# Fitting a minibinder to a cupin barrel protein

How does a small helical protein grip a surface where oily side chains, charges and exposed backbone lie close together? Covering nonpolar groups releases water, but each polar group buried along with them needs a new partner. That is the problem posed by this site on a cupin 2 conserved barrel domain protein from Actinomycetota, approached here with a minibinder of 63 residues.

Target sequence: MPENIPLSGRDVAVAPSVRRWRRVVTGLDADGRSTVVSDAPCPHVQVVADAPTFAMTDFWRHEKVPVDNAGTADDGLGGPAEISPPAEGSVLRIVEFPPDEHWDTDGGERRARMFHSTASLDYAIVLRGSIWSVLDADERELTEGDVLVQRGTRHRWSNRSGAPCQVAFVLIGGSAV

Starting binder: MKRKFDDNGYLTEDKVFDLFSEAKRSNGSGDPDIAAREIVEKYGHLLSPERRQLLRLIQMYQI

Predicted starting complex, target first:
Amino acid sequence: MPENIPLSGRDVAVAPSVRRWRRVVTGLDADGRSTVVSDAPCPHVQVVADAPTFAMTDFWRHEKVPVDNAGTADDGLGGPAEISPPAEGSVLRIVEFPPDEHWDTDGGERRARMFHSTASLDYAIVLRGSIWSVLDADERELTEGDVLVQRGTRHRWSNRSGAPCQVAFVLIGGSAV
Amino acid sequence: MKRKFDDNGYLTEDKVFDLFSEAKRSNGSGDPDIAAREIVEKYGHLLSPERRQLLRLIQMYQI
């Protein structure tokens, strides 16, 4: 067996019910005039938890600031998918969170073990539905239009509703807390 | 004391969680992709298909 065997032993297709997101990218034409250089469904979609309804879509990744806008529109997403943003850059991502029972099929035991933190500053905007941000000492339900600023804190996500929740994230590399 | 191995000689679910937490803490950045790769590299032969799925869940849930 190869030494670096893939973690999942199964291909899991993203469910048809998962929303696909249009990505429009601007740039310069051959004459240096501003234009649209890509307009298509975003191609970088992945199943998060081997549950077909739990998916993330990555739109853009840059390694550092200031961002290099010269040259071709390279979205930085050509390599293996990465959860964390670059330490000096960012990722734009939308996550579709299904109801918890779609991925937590073990009576809620796994859910309690899923607290985590990332060395990042995260802007999270709820696009549709409801999600709970669960922290060590508190929790808040977030609904459409609500904004969370997550400052590298230990947390987990809980969709306690019966419907999917779609959240846009900007993950900015930062220090660990 | 928590069991490291199940009756088939594979890492238990509790041990997969614990190893991931340790790997994430020890890699300096807390990068979950690095943590998952280190566990596969060190323990891949002890991961049943179900434990590989669990490790992937833990990694990807680090949203």
């Amino acid at each position: 067996m190869p030494e670096n065997i893939p973690l999942s032993g199964r291909d899991v297709a993203v469910a048809p019910s998962v929303r696909r997101w249009r990505r429009v990218v601007t740039g310069l034409d051959a004459d240096g005039r501003s234009t649209v250089v890509s307009d298509a469904p975003c191609p970088h979609v992945q199943v998060v938890a081997d549950a077909p309804t739990f998916a993330m879509t990555d739109f853009w990744r840059h390694e550092k600031v200031p961002v290099d806008n010269a040259g071709t529109a390279d979205d930085g997403l050509g390599g293996p998918a990465e959860i964390s943003p670059p330490a000096e850059g960012s990722v734009l991502r939308i996550v579709e969170f299904p109801p918890d029972e779609h991925w937590d099929t073990d009576g809620g035991e796994r859910r309690a073990r899923m607290f985590h933190s990332t060395a990042s500053l995260d802007y999270a905007i709820v696009l549709r539905g409801s999600i709970w941000s669960v922290l060590d000492a508190d929790e808040r339900e977030l609904t459409e239009g609500d904004v969370l600023v997550q400052r590298g804190t230990r947390h987990r996500w809980s969709n306690r509703s019966g419907a999917p929740c779609q959240v846009a994230f900007v993950l900015i590399g930062g220090s660990a807390v | 004391m928590k069991r490291k191995f199940d009756d088939n000689g594979y890492l238990t679910e509790d041990k997969v969680f614990d190893l991931f937490s340790e790997a994430k803490r020890s890699n300096g950045s807390g990068d979950p992709d690095i943590a998952a790769r280190e566990i596969v590299e060190k323990y891949g032969h002890l991961l049943s298909p179900e434990r590989r799925q669990l490790l992937r869940l833990i990694q990807m849930y680090q949203i």

All structures and effects described here are predictions from models, and none has been checked by experiment. Each variant is made from, and compared with, the reference: the best design so far, initially the starting binder. Mutations are always in the binder.

## Polar side chains of helices 1 and 2

What does K24L do in helix 1?

Prediction: The mutation is deleterious, and the reference stays. The binder's K24 donates a hydrogen bond to the backbone of target S117. Leucine has no side-chain donor, which may explain the loss, although the variant's placement is too uncertain to show its contacts.

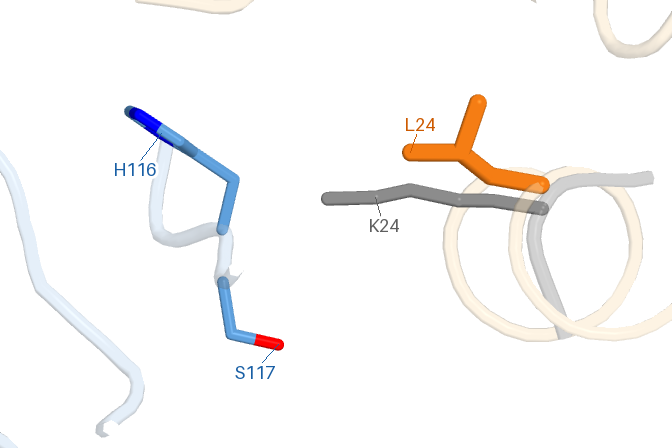
K24L beside target H116 and S117, with the old side chain in gray, the new one in orange and target residues in blue. The close-ups each come from a single predicted structure, whose polar contacts are dashed; only those that persist from model to model count as bonds in the text.

How does the binder respond to E13D in helix 1 together with D31N in a loop?

Prediction: Affinity decreases sharply, and neither mutation is kept. The binder's E13 lies against target R110 and forms a salt bridge with it, despite the like charge of target D106 nearby. Binder D31 only grazes target S84. Aspartate keeps the charge at position 13 but may be too short for the bridge. No reliable complex emerges, and the two effects cannot be separated.

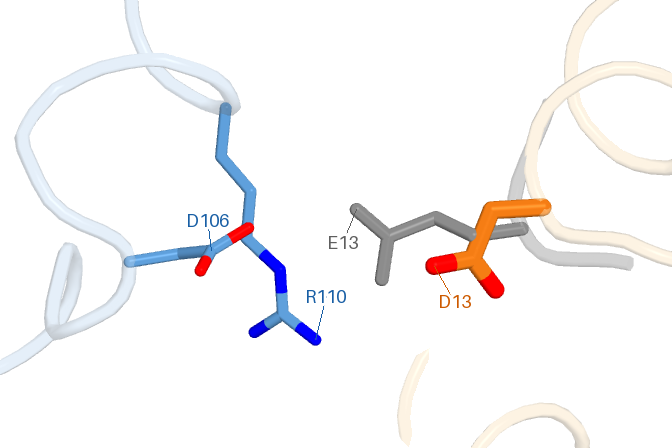
E13D near target D106 and R110, with the variant overlaid on the reference pose.

What happens with D33M in helix 2?

Prediction: This change is strongly deleterious and is dropped. The binder's D33 rests against target E82, an awkward pairing of negative charges, but also hydrogen-bonds to the backbone of target I83. Methionine removes both the repulsion and the bonding group, and leaves no dependable binding arrangement. The backbone bond plausibly matters more than the charge clash.

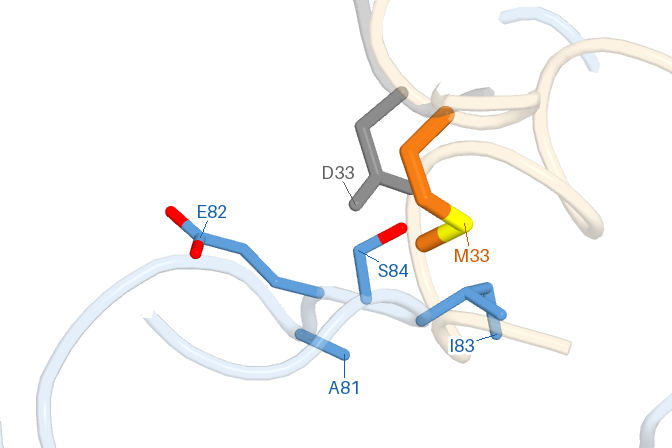
D33M superimposed on the reference pose, beside target A81, E82, I83 and S84.

## Where helices 1 and 3 meet the target

What comes of pairing S21Y in helix 1 with Q53N in helix 3?

Prediction: Affinity increases, and this variant becomes the reference. The binder's S21 makes no lasting contact, whereas Y21 hydrogen-bonds to the backbone of target R113 and F115, presumably thanks to its longer reach. Binder Q53 only brushes target L7 and D50, while the shorter N53 settles against A49 and D50. Either mutation, or both, could supply the gain.

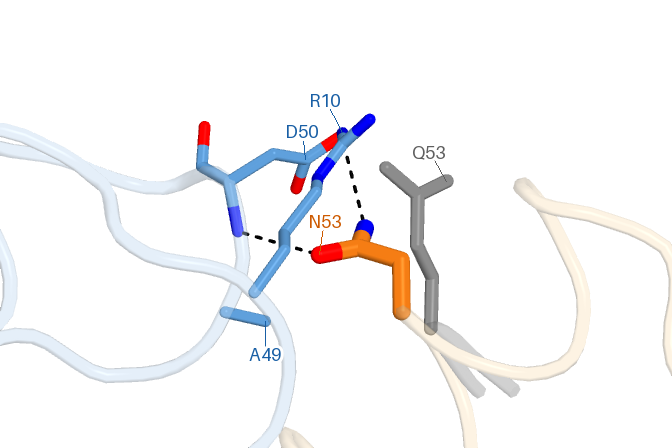
Q53N with target R10, A49 and D50.

How do L57I and I58T fare together in helix 3?

Prediction: The pair is deleterious and is not carried forward. The binder's L57 nestles among target V48, W103, R110 and M114, but I57 lies against A49 and D50 instead. At binder position 58, threonine rests on target M114, which isoleucine hardly reaches. Branching nearer the backbone may keep I57 out of leucine's niche, but threonine, a poorer helix former, could share the blame.

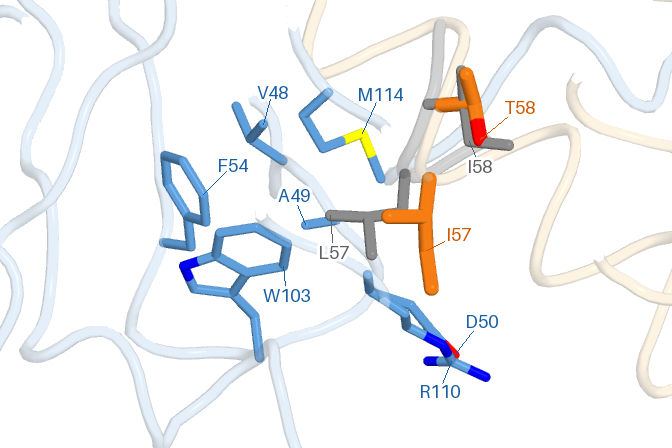
L57I and I58T among target V48, A49, D50, F54, W103, R110 and M114.

## Around target R110, H116 and I83

What is the effect of E13N in helix 1?

Prediction: Affinity decreases, so glutamate stays. The binder's N13 holds no steady contact, giving up the salt bridge to target R110 along with the unfavorable proximity to D106. Binder L54 also loses touch with R110, and binder Y61 loses its backbone hydrogen bond to target H116. Together with the variant containing E13D, this suggests that the position needs both negative charge and length.

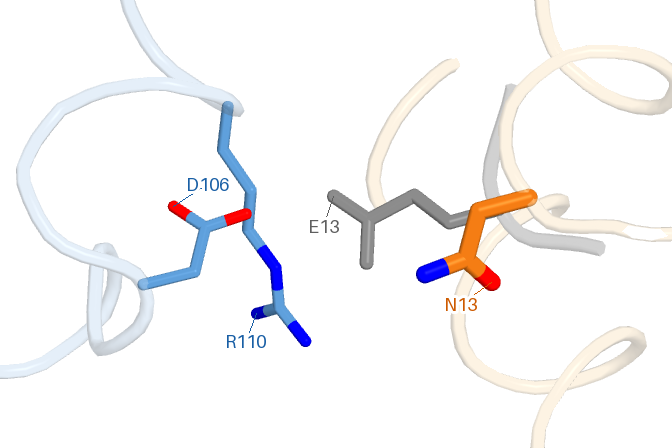
E13N near target D106 and R110.

What if E13N is combined with Q62M in helix 3?

Prediction: The combination is strongly deleterious, and the reference is unchanged. Besides E13, it replaces the binder's Q62, which lies against target H116, and the variant cannot be docked with confidence. Because E13N alone costs less, Q62M appears to add a penalty in this background. A polar amide may suit the neighboring histidine better than methionine does.

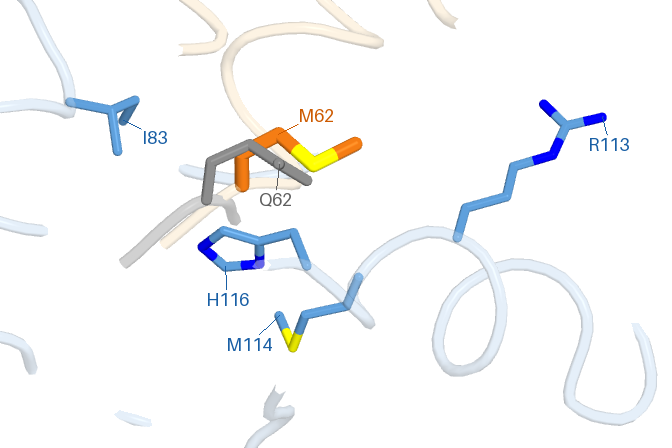
Q62M with target I83, R113, M114 and H116.

What follows from D33S in helix 2 plus I58Y in helix 3?

Prediction: Affinity falls steeply, with no trustworthy pose, and both mutations are discarded. Serine can form hydrogen bonds but may not reproduce the one between binder D33 and the backbone of target I83. Tyrosine adds bulk where binder I58 only skims target M114. The result agrees with D33M in pointing to a need for aspartate, though tyrosine could also be responsible.

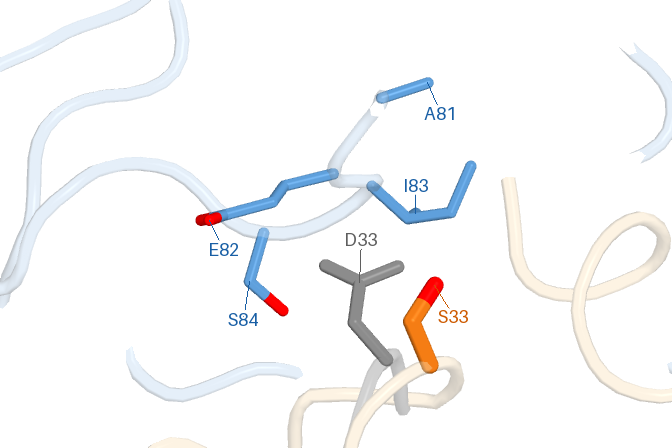
D33S beside target A81, E82, I83 and S84.

## The binder's loop and flanking helices

What does S29Y do in the loop between helices 1 and 2?

Prediction: The mutation is neutral, and serine is retained. The binder's S29 has no persistent partner, and Y29 merely grazes target A119. Small contacts come and go elsewhere. An aromatic ring probably offers little where it has so little surface to cover.

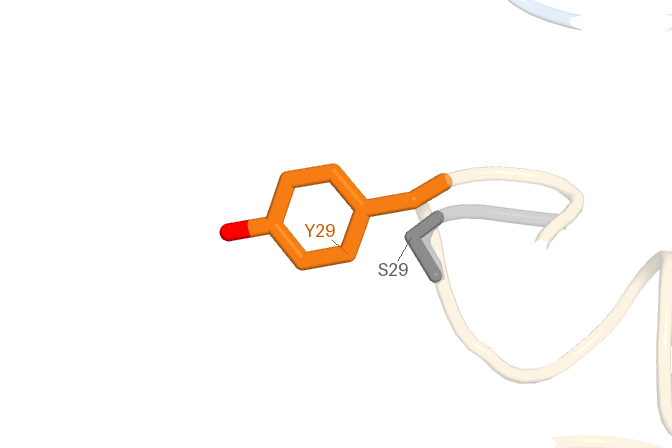
S29Y, with no target residue near enough to be drawn.

What results from D14S in helix 1 together with Y61M in helix 3?

Prediction: The pair is beneficial and becomes the reference. Binder position 14 gives up its salt bridge and now scarcely touches target R113. The binder's M61 keeps tyrosine's packing against target F54, W103 and M114 and its backbone hydrogen bond to H116, but loses the contacts with R156 and W157. Meanwhile, binder I63 reaches target F97 and binder E13 packs against R110. Flexible methionine may let its neighbors settle more comfortably, but neither mutation is tested alone.

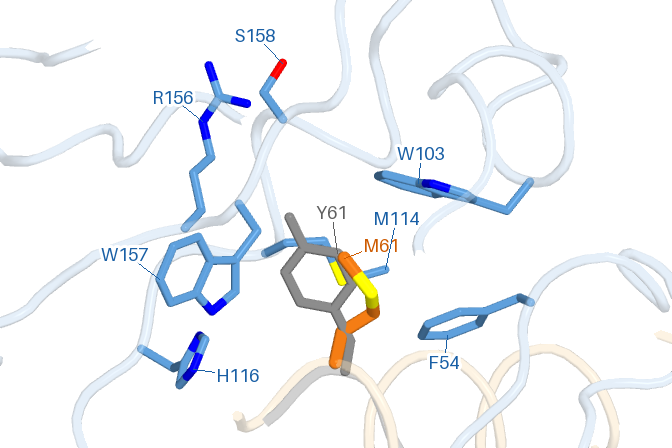
Y61M among target F54, W103, M114, H116, R156, W157 and S158.

How does the loop mutation D31N behave by itself?

Prediction: Affinity decreases, and D31 stays. Aspartate and asparagine both make only glancing contact with target S84, so the local contacts do not explain the result. Farther away, binder E13 and F17 lose their packing against target R110, and binder I63 leaves target F97, hinting at an indirect effect.

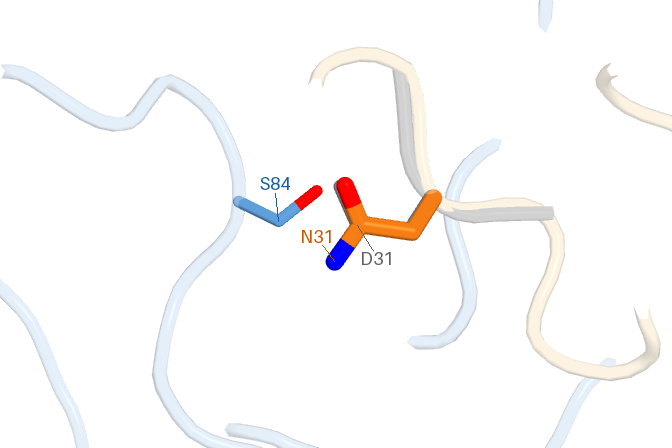
D31N next to target S84.

## The nonpolar patch and the length of helix 3

What is the outcome of M60E with Q62T in helix 3?

Prediction: These mutations are strongly deleterious and are set aside. The binder's M60 lies across target Q46, V48, M56 and I83, while binder Q62 meets target H116. The variant has no well-defined complex to inspect. Burying glutamate in mostly nonpolar surroundings is likely to be costly, although the short, branched threonine may contribute too.

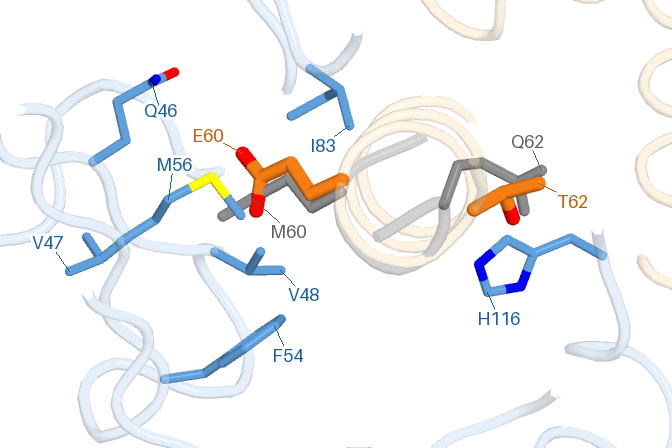
M60E and Q62T overlaid on the reference pose, with target Q46, V47, V48, F54, M56, I83 and H116.

What does F17L do in helix 1?

Prediction: Affinity decreases greatly, so phenylalanine remains. The binder's F17 spreads over target R110, R113 and M114, whereas L17 only brushes R113. The binder shifts, and its E13 loses the salt bridge to target R110. A new bridge between binder R37 and target E82 does not compensate. A broad aromatic face seems better suited than leucine to lying against arginine and methionine side chains.

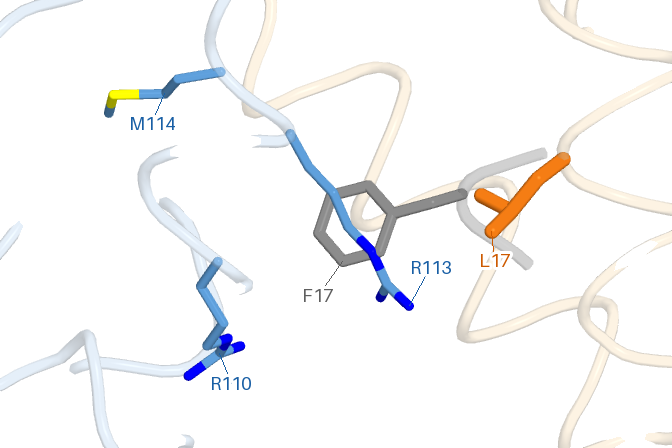
F17L with target R110, R113 and M114.

How does L57K affect helix 3?

Prediction: The substitution is strongly deleterious and is not kept. The binder's L57 sits among target V48, F54, W103, R110 and M114. K57 instead forms a salt bridge with target D50 and hydrogen bonds to the backbone of S8 and R10. The binder moves, and its E13 again parts from target R110. Lysine's charge probably cannot be accommodated in leucine's niche, and the new polar bonds do not make up for leaving it.

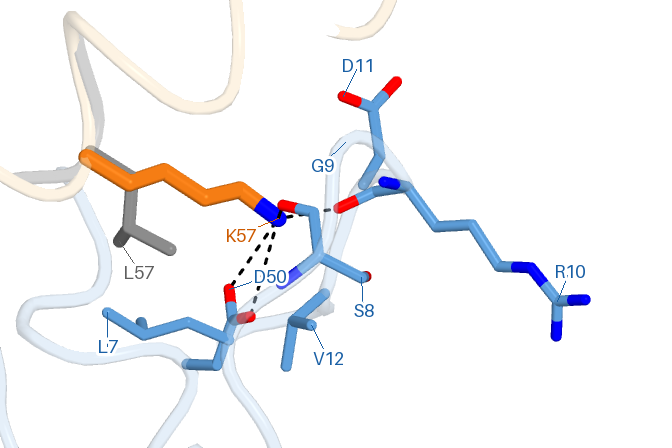
L57K with target S8, R10, D50 and their neighbors, the old binder superimposed on the new pose.

What happens with R56I in helix 3?

Prediction: Affinity increases, making this variant the reference. The binder's R56 lies on target L7 and hydrogen-bonds to Q46, while I56 keeps only the L7 contact. Binder I63 also loses touch with target F97. Contacts alone do not explain the gain, but a compact nonpolar side chain may cover leucine more cheaply than a flexible, charged one that must shed water.

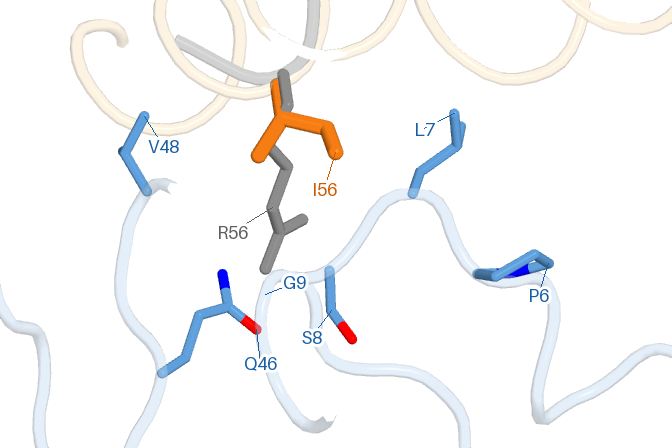
R56I beside target P6, L7, S8, G9, Q46 and V48.

What about D31N in the loop together with R51G in helix 3?

Prediction: The pair is neutral, and the reference stands. Binder position 31 still just grazes target S84, and neither arginine nor glycine at binder position 51 has a steady partner. Binder Q59 gains contact with target I83 without evident benefit. D31N alone is predicted to be deleterious in an earlier reference, so either R51G or the intervening R56I may mask its cost.

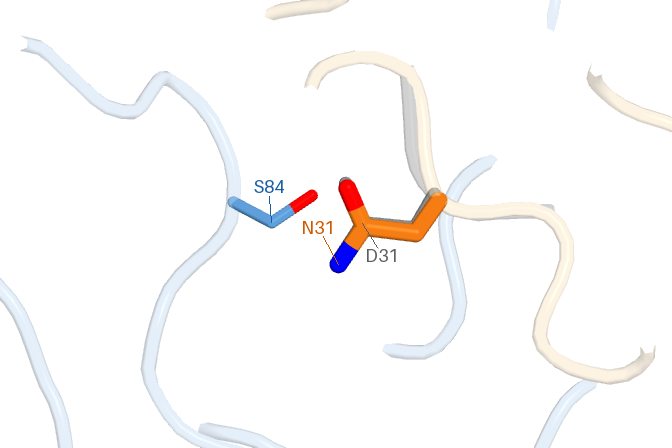
D31N beside target S84.

## The whole interface

The best design carries D14S, S21Y, Q53N, R56I and Y61M. Its predicted affinity is far higher than that of the starting binder, and its interface is modelled with confidence.

Final binder: MKRKFDDNGYLTESKVFDLFYEAKRSNGSGDPDIAAREIVEKYGHLLSPERRNLLILIQMMQI

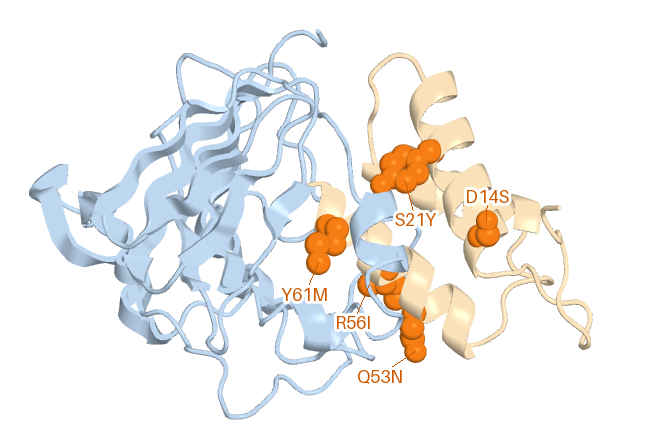
The final complex, with the target in pale blue, the binder in pale orange and side chains that differ from the start as orange spheres.

## What does this target want from a binder?

The predictions favor a nonpolar center on helix 3. Binder L57, M60 and M61 together cover target V48, F54, W103 and M114, and I56 suits target L7. The terminal I63, never varied, rests on target V95 and F169 while its backbone bonds to H116, H155 and W157.

On helix 1, they favor an aromatic F17 against target R110, R113 and M114, and a long acidic E13 paired with R110. Binder D18 keeps a salt bridge to target R113, whereas the one from D14 appears dispensable, at least alongside Y61M.

Exposed target backbone appears to want polar partners from the binder: K24 for S117, D33 for I83 and S84, and Y21 for R113 and F115. Y21 is supported only jointly with N53, which meets target D50. Binder Q62 also seems worth keeping beside target H116.

The models argue against putting charge into the nonpolar center, shrinking F17, shortening or neutralizing E13, or replacing D33 merely because another acid lies nearby. Extra bulk at loop position 29 brings no predicted gain. How well a side chain matches its surroundings seems to matter more than how many contacts it makes.